# Designing a nanobody against a Sesamum latifolium protein

The target is the integrase zinc-binding domain-containing protein of Sesamum latifolium, possibly just one domain of it.

Target sequence: MGEPWFADFANFLAGKVIPSHLSYQQRKRFFSDIKYYLWDEPYLYKQCGNGMVRRCVSEEEIQSILGFCHDREVGGQHGGAKTAAKVLQCGFYWPSLFKDAHKVQQQFSRVGFTLDKPKDSP

Starting nanobody, numbered sequentially: DVQLQESGGGLVQAGGSLRLSCAASGSISSLALIGWWRQAPGKEREFVARITKKGSILLADSVKGRFTISIDSAENTLALQMNRLKPEDTAVYYCFAFQGLNYWGQGTQVTVSS

Co-folded model of the target and the binder:
Amino acid sequence: MGEPWFADFANFLAGKVIPSHLSYQQRKRFFSDIKYYLWDEPYLYKQCGNGMVRRCVSEEEIQSILGFCHDREVGGQHGGAKTAAKVLQCGFYWPSLFKDAHKVQQQFSRVGFTLDKPKDSP
Amino acid sequence: DVQLQESGGGLVQAGGSLRLSCAASGSISSLALIGWWRQAPGKEREFVARITKKGSILLADSVKGRFTISIDSAENTLALQMNRLKPEDTAVYYCFAFQGLNYWGQGTQVTVSS
Repeated sequence: MGEPWFADFANFLAGKVIPSHLSYQQRKRFFSDIKYYLWDEPYLYKQCGNGMVRRCVSEEEIQSILGFCHDREVGGQHGGAKTAAKVLQCGFYWPSLFKDAHKVQQQFSRVGFTLDKPKDSP
Repeated sequence: DVQLQESGGGLVQAGGSLRLSCAASGSISSLALIGWWRQAPGKEREFVARITKKGSILLADSVKGRFTISIDSAENTLALQMNRLKPEDTAVYYCFAFQGLNYWGQGTQVTVSS
């Protein structure tokens, strides 16, 4: 299992460990981006532009969070966008969240198993 | 549960100064982050300045050199000193805190006339 996408930010903010694998340009971007991350043990948070501070989510939690948010926002024609909005409203963040929310909607639409019957749908 | 109350907003001429304060119901020193956001009419809320628990300060580029953020530990208040105000600084200014959850004050109106 690989490290979470935010590992370099967390390691630097928690222990001042500078990532060794970054190119010069990647290090410049890293130090520019890190200003918007906040380590509050045991979690990393991102300060988002509209004022919400959101928890950075590891890859292993993404599907659980997407499923939870999809189940609570199902009922419209645009489930992917509504799922992404619910993820953000609940205070979660990861770089590909909109892409992943749309994939979950497609998954529920295609599989014909109990996944075609979201909660609160007859 | 954190309650936040802003004060110090008002009307000021361009080039002038204002000092905003934010009182918190709990110890400010225990908060992971406290700061100021603002929202002008017809615009999205935007970041102004914040202080983290470790004392790290960040200011938006648009206010660097003009605004100063500070904590008065004895009064348990957050302050924003706003100097050389411009009409584009006109907005409702919100105190914001984060400690596991996001907390917002009611906002205080700052109006900068030309």

All structures and binding effects described here come from computer modelling, and none has been measured.

## The CDR loops and the target's strands

The starting nanobody is our first reference. Its L33 in CDR1 grazes target L38, Q47 and V53, and its T52 in CDR2 rests against target L38. In CDR3, Q99 just reaches target D40, while L101 has no lasting partner. What does L33M/T52S/Q99R/L101R do?

Result: The combination is predicted to weaken binding. M33 settles against target L38, but S52 only brushes that leucine and binder F98 loses it, while neither arginine gains a contact. Looser packing around L38 may contribute, though no single mutation can be blamed.

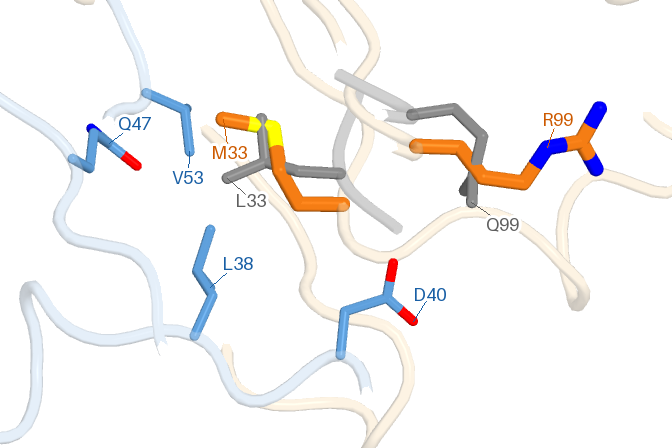
L33M and Q99R near target L38, D40, Q47 and V53, with old side chains gray, new ones orange and target residues blue. In every panel, a dashed line is a polar contact in that particular model; only those that persist from model to model count as bonds in the text.

In CDR3, F96 covers target G51 and V53, and F98 lies against target L38, Y45 and V53. Binder N102 touches target M52 and V53 and hydrogen-bonds to the V53 backbone. How does F96T/F98R/N102L fare?

Result: It is predicted to be severely damaging, and the model cannot place the nanobody reliably. The design removes both aromatic rings and puts a charge against a largely nonpolar patch, either of which could be costly.

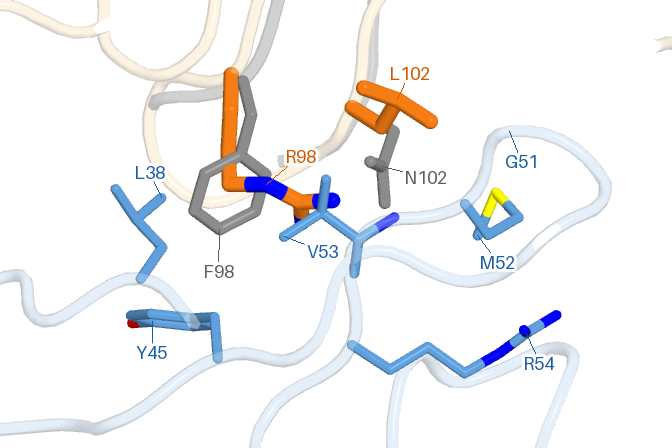
F98R and N102L overlaid on the reference pose, near target L38, Y45, M52 and V53.

In CDR2, R50 hydrogen-bonds to target Q47 and the backbone of target K35, while L58 leans on target K35 and Y36. Can R50T/L58M/F98L replace these residues along with the F98 ring?

Result: The prediction is much weaker binding, with no dependable pose. Threonine is probably too short to bridge arginine's partners, but its effect cannot be separated from the other mutations.

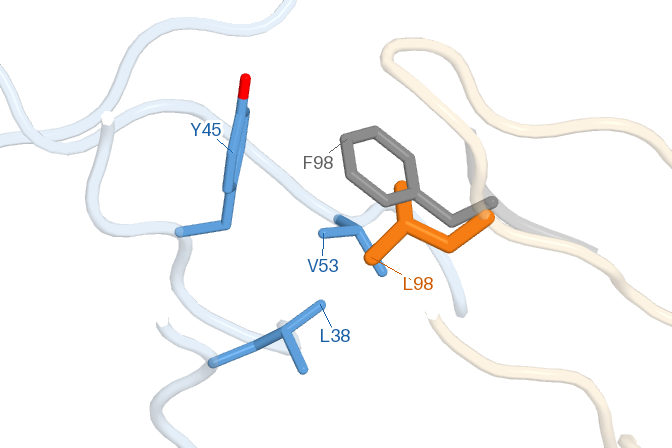
F98L overlaid on the reference pose, beside target L38, Y45 and V53.

Consider F96Y alone, which adds a hydroxyl to the ring covering target G51 and V53. What follows from so small a change?

Result: The mutation is predicted to be damaging. Y96 keeps target V53 but loses G51. Binder F98 also slips off target L38, and binder N102 loses its hydrogen bond. The hydroxyl may fit poorly here and displace its CDR3 neighbours.

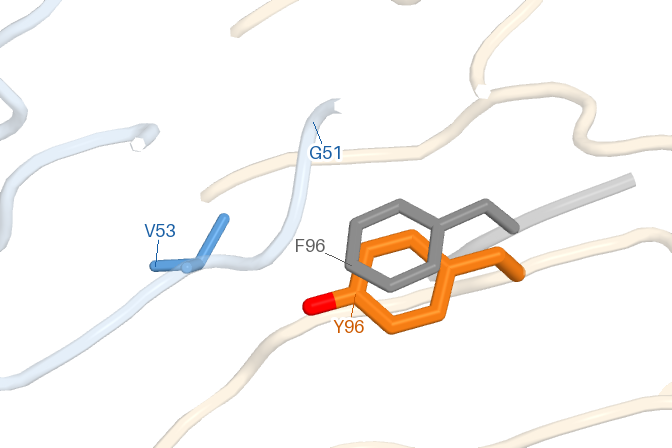
F96Y beside target G51 and V53.

A32 in CDR1 sits just within reach of target L38 and D40. What happens in A32F/R50Q/F96L, which enlarges it, shortens the hydrogen-bonding R50 and removes the ring over target G51?

Result: Binding is predicted to weaken sharply, and no trustworthy pose emerges. Crowding at position 32 and lost contacts at positions 50 and 96 are all plausible causes.

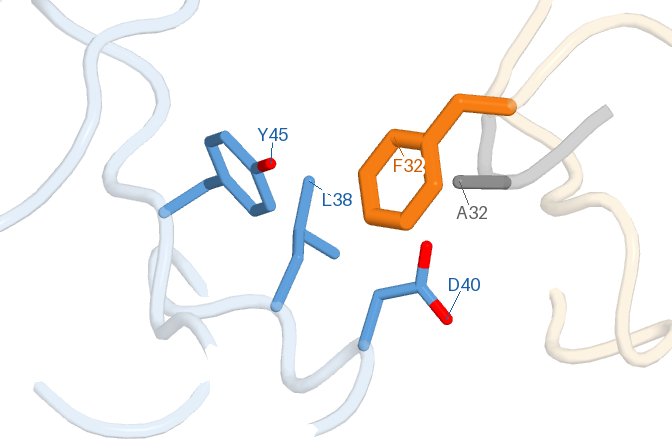
A32F near target L38, D40 and Y45.

Now take F98L by itself. Can leucine stand in for the ring that spans target L38, Y45 and V53?

Result: Weaker binding is predicted. L98 retains only target Y45, and binder N102 loses its hydrogen bond to the target V53 backbone. A new salt bridge between binder K53 and target D40 does not compensate. The patch seems to need the breadth of a ring as well as a nonpolar side chain.

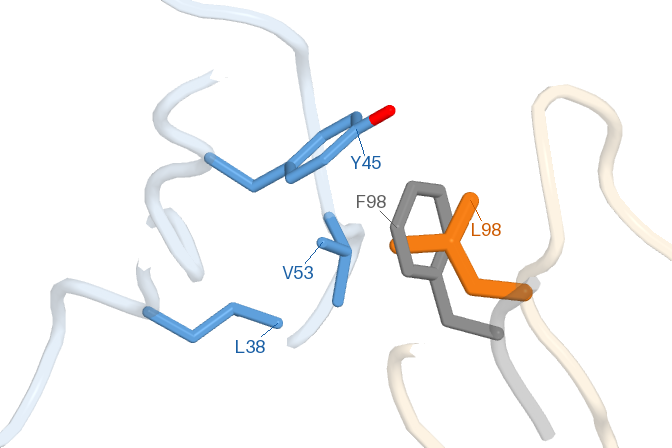
F98L beside target L38, Y45 and V53.

L33G/R50G/L58V/F98M strips the side chains that graze target L38 and hydrogen-bond to target Q47. It also shortens the leucine on target Y36 and exchanges the ring on target Y45 for a flexible chain. How does the interface respond?

Result: The set is predicted to be highly damaging, leaving the binding position uncertain. Much contact surface probably disappears at once, and the glycines may also loosen the nanobody's own structure.

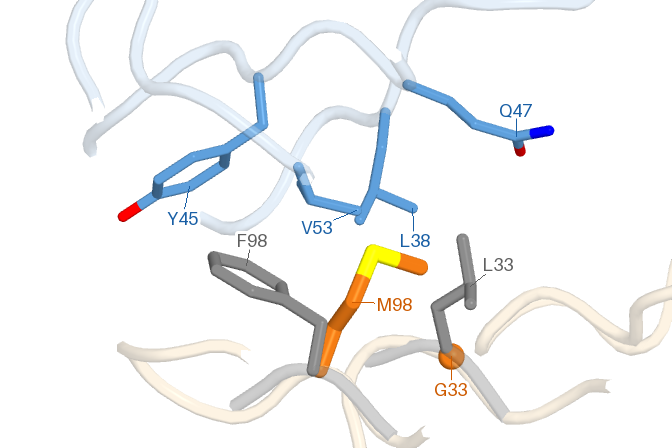
F98M and L33G overlaid on the reference pose, near target L38, Y45, Q47 and V53.

## CDR2, its neighbours and the target's helices

In CDR2, K53 and S56 have no consistent partners, and K54 only skims target L13. What does L33M/K53R/K54N/S56F do, changing these along with the CDR1 leucine near target L38?

Result: This design is predicted to strengthen binding and becomes the reference, carrying all four mutations forward. F56 nestles among target F12, L13, I34 and K35. N54 touches target L13 and hydrogen-bonds to its backbone, R53 hydrogen-bonds to the target W39 backbone, and M33 meets target L38.

Elsewhere, the backbone of binder G100 gains a hydrogen bond to target D40, while binder F47 leaves target Q47 and the N102 hydrogen bond is lost. Extending the interface onto the helices probably helps, but the credit belongs to the group.

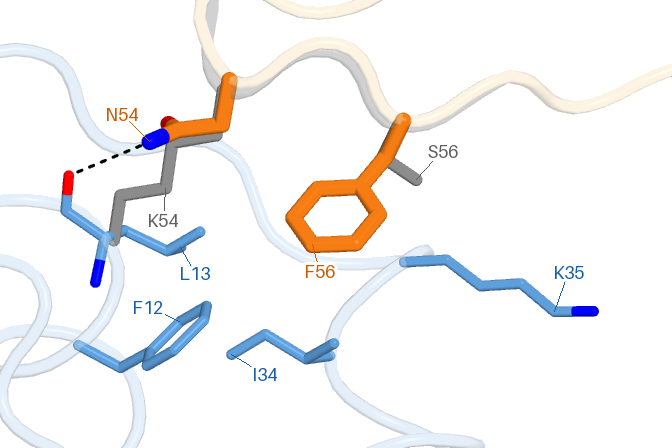
S56F and K54N beside target F12, L13, I34 and K35, with the earlier binder overlaid on the new pose.

Binder N54 now holds the target L13 backbone, T52 rests on target L38, Q99 remains at the edge of target D40, and L31 in CDR1 has no regular contact. What should we expect from L31F/T52N/N54F/Q99R?

Result: These mutations are predicted to weaken binding. F54 touches target F12, L13 and K16 but cannot supply asparagine's hydrogen bond. N52 keeps target L38 and bonds to the target Y37 backbone, while F31 and R99 add no contacts. The lost bond to L13 may matter, and new contacts evidently do not guarantee a gain.

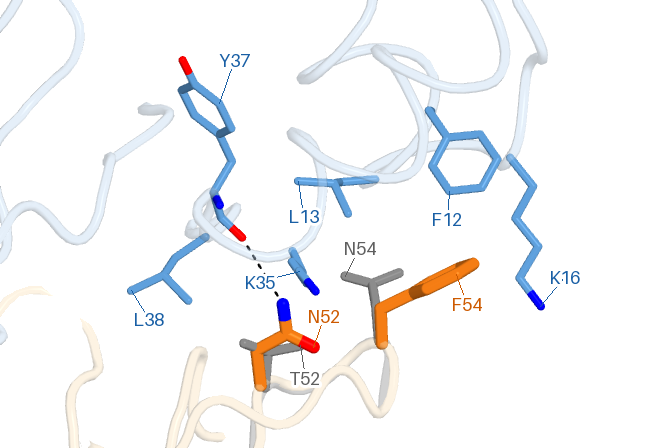
N54F and T52N near target F12, L13, K16, Y37 and L38.

T52G removes just the small CDR2 side chain lying against target L38. How much does that matter?

Result: On its own, it is predicted to be very damaging, and the model finds no convincing pose. The lost contact seems too modest to explain this. Threonine may help shape CDR2, which glycine would leave more flexible.

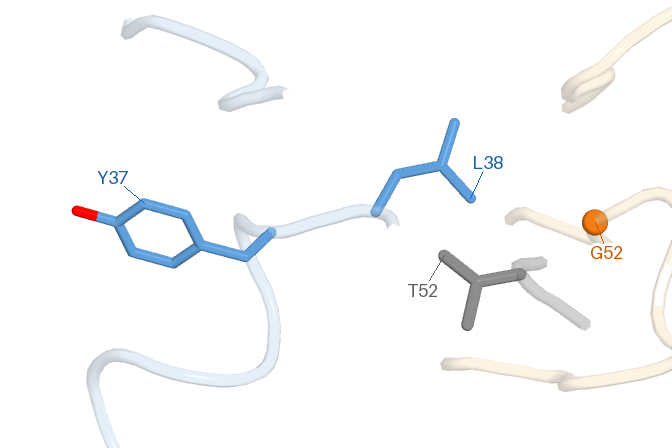
T52G beside target Y37 and L38.

In this reference, binder A32 sits against target D40, L58 against target Y36, and F98 against target Y45 and V53. What comes of A32K/L58W/F98G?

Result: A large loss of binding is predicted, with no reliable placement. Lysine could in principle pair with D40, but deleting the F98 ring probably leaves a hollow, and the larger residues at 32 and 58 may not fit.

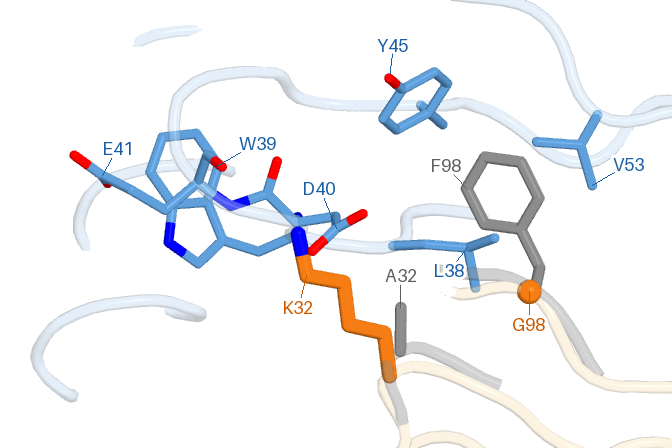
A32K and F98G overlaid on the reference pose, near target L38, D40, Y45 and V53.

Q99R has so far appeared only alongside other mutations. What does it do alone, replacing the CDR3 glutamine that just reaches target D40?

Result: It is predicted to be advantageous and joins the reference. R99 still only grazes D40, so the contacts do not explain the gain. Longer-range attraction to this acidic part of the target is one possibility.

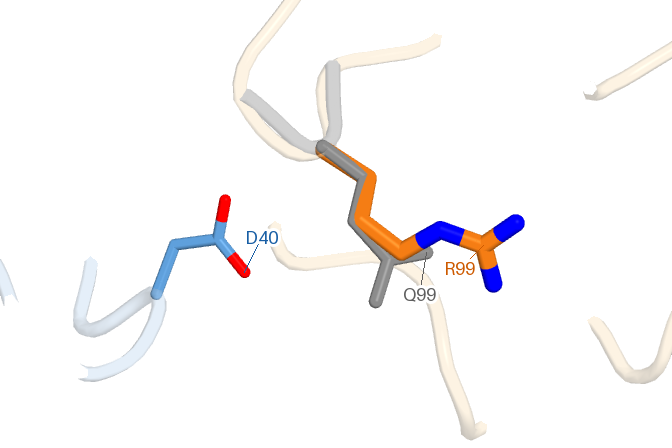
Q99R near target D40.

N54Y/L58F/R99H puts rings in place of the asparagine bonded to target L13, the leucine on target Y36 and the arginine near target D40. Do rings suit these sites?

Result: Together they are predicted to weaken binding greatly, and the pose becomes uncertain. The design gives up asparagine's amide and most of the positive charge at 99, while phenylalanine may fit poorly at 58. Their separate effects are unknown.

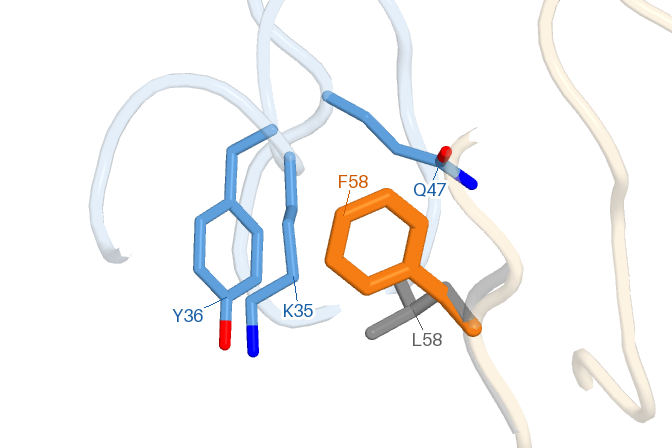
L58F overlaid on the reference pose, near target K35, Y36 and Q47.

Binder L58, resting on target Y36, has not yet been changed alone. What does the shorter, more polar side chain of L58T do?

Result: The mutation is predicted to be severely damaging, and the nanobody shifts. T58 touches target K35 instead, and framework residue W37 gains contacts with target Q47, G49 and N50. Binder R50 no longer lies against target Q47, R53 loses its bond to target W39, and N54 no longer rests on target L13. Leucine's reach to Y36 appears to keep CDR2 in position.

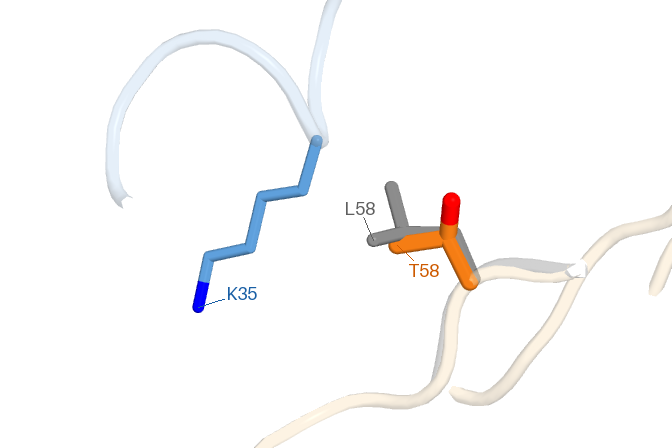
L58T beside target K35, with the earlier binder overlaid on the new pose.

Proline is nonpolar but compact and rigid. Can L58P take over leucine's place on target Y36?

Result: Much weaker binding is again predicted, with a similar shift. P58 meets target K35 and binder W37 gains the same partners, while binder R53 and N54 lose their hydrogen bonds to the target backbone. Leucine's length and shape probably matter, although proline may also distort the binder's backbone.

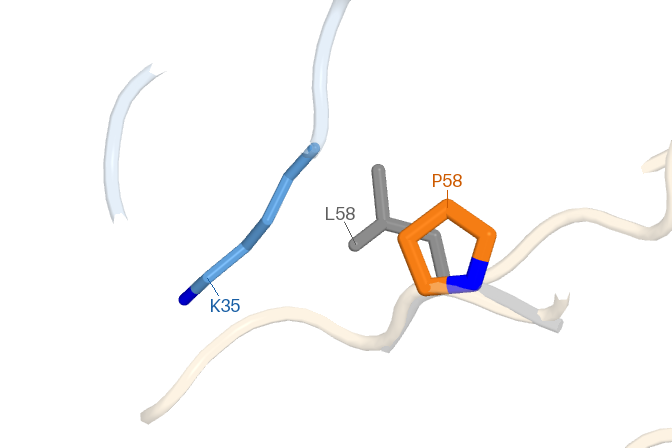
L58P beside target K35, with the earlier binder overlaid on the new pose.

T52P/R53P/N54R/L58I rewrites the CDR2 residues that contact target L38, W39, L13 and Y36, respectively. How does the loop respond?

Result: The model predicts heavy damage to binding and cannot settle on a pose. Adjacent prolines would probably reshape the loop, and the side chains that bonded to the target backbone are replaced. This design says little about isoleucine itself.

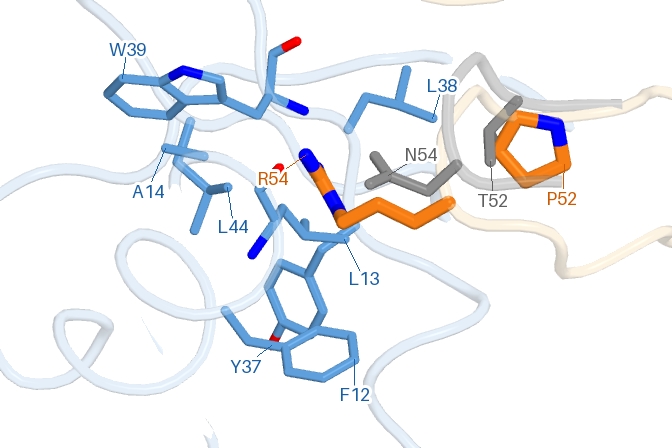
N54R and T52P overlaid on the reference pose, near target F12, L13, Y37, L38 and W39.

Binder F56 lies among target F12, L13, I34 and K35. What happens when F56L replaces this ring?

Result: The change is predicted to be tolerated, with binding about the same, and the reference keeps F56. L56 holds target I34 and K35 but no longer reaches F12 or L13, while binder R53 gains a salt bridge to target D40. Either partial nonpolar coverage is enough here, or the salt bridge offsets the loss.

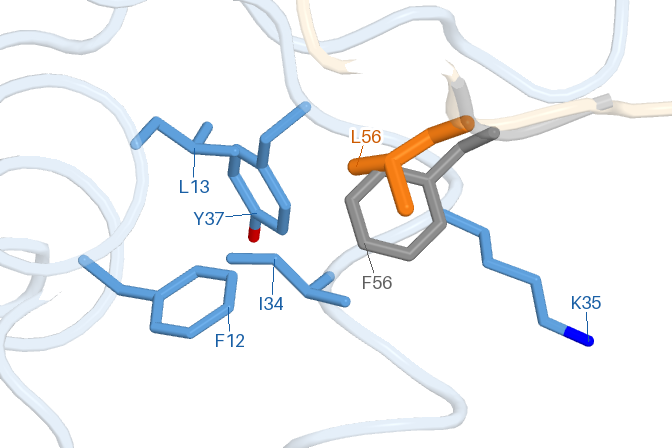
F56L near target F12, L13, I34 and K35.

## The acidic edge around target D40

Binder R53 bonds to the target W39 backbone, R99 lies near target D40, and G100 in CDR3 bonds to D40 through its own backbone. What is the effect of R53G/R99N/G100S?

Result: The design is predicted to be damaging. S100 keeps the backbone bond and adds a side-chain hydrogen bond to D40, but G53 loses contact and N99 remains marginal. Losing the W39 bond and both positive charges probably outweighs what serine offers.

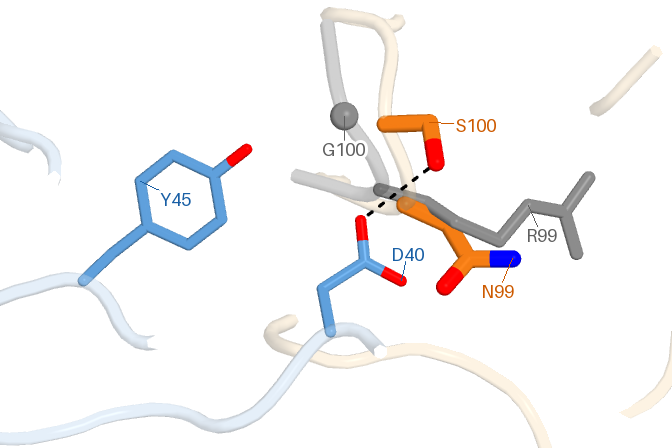
G100S and R99N near target D40 and Y45.

T52S/G100R/L101R trims the threonine on target L38 and places arginines at the glycine bonded to target D40 and the unengaged leucine beside it. Where does this leave the interface?

Result: It is predicted to strengthen binding and becomes the reference. R100 keeps the backbone bond, forms a salt bridge with target D40 and hydrogen-bonds to the target E41 backbone. S52 only brushes target L38, R101 has no steady partner, and binder L58 regains target K35. R100 is the likeliest contributor, though it is not tested alone. All four mutations of the first design are now present, so a setback for a group need not rule out its members.

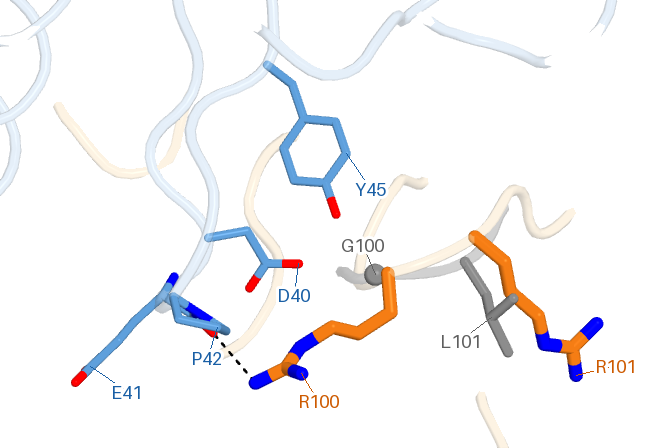
G100R and L101R near target D40, E41, P42 and Y45.

## What the target asks of a binder

The best design overall carries L33M/T52S/K53R/K54N/S56F/Q99R/G100R/L101R. It is predicted to bind much more strongly than the starting nanobody, with moderate confidence in the modelled interface.

Final nanobody: DVQLQESGGGLVQAGGSLRLSCAASGSISSLAMIGWWRQAPGKEREFVARISRNGFILLADSVKGRFTISIDSAENTLALQMNRLKPEDTAVYYCFAFRRRNYWGQGTQVTVSS

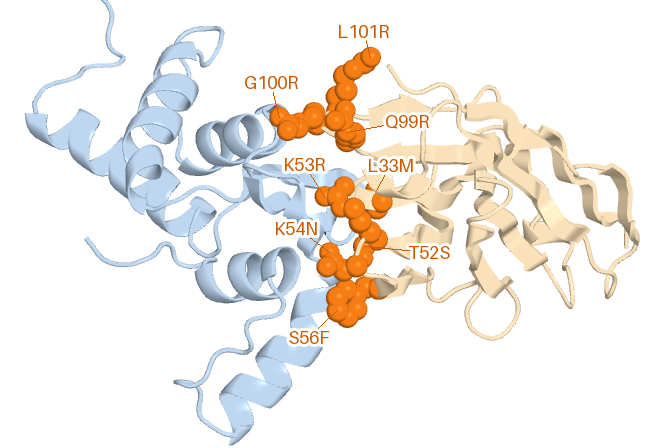
The final complex, with the target pale blue, the binder pale orange and side chains that differ from the start shown as orange spheres.

The predictions favor nonpolar side chains of particular shapes: binder F98 over target Y45 and V53, L58 against target K35 and Y36, and phenylalanine over tyrosine at 96. Position 56 accepts phenylalanine or leucine against target I34 and K35.

Around these, they favor hydrogen bonds from binder R50 to target K35 and Q47, from R53 to target W39, and from N54 to target L13. They also favor arginines at 99 and 100 near target D40. Support for positions 50, 53, 54 and 100 comes only from combined mutations.

The predictions argue against shortening L58, removing the F98 ring, or placing glycine at 52, where a small hydroxyl-bearing residue appears sufficient. Extra contacts seem worth having only when they leave the existing hydrogen bonds and nonpolar anchors largely in place.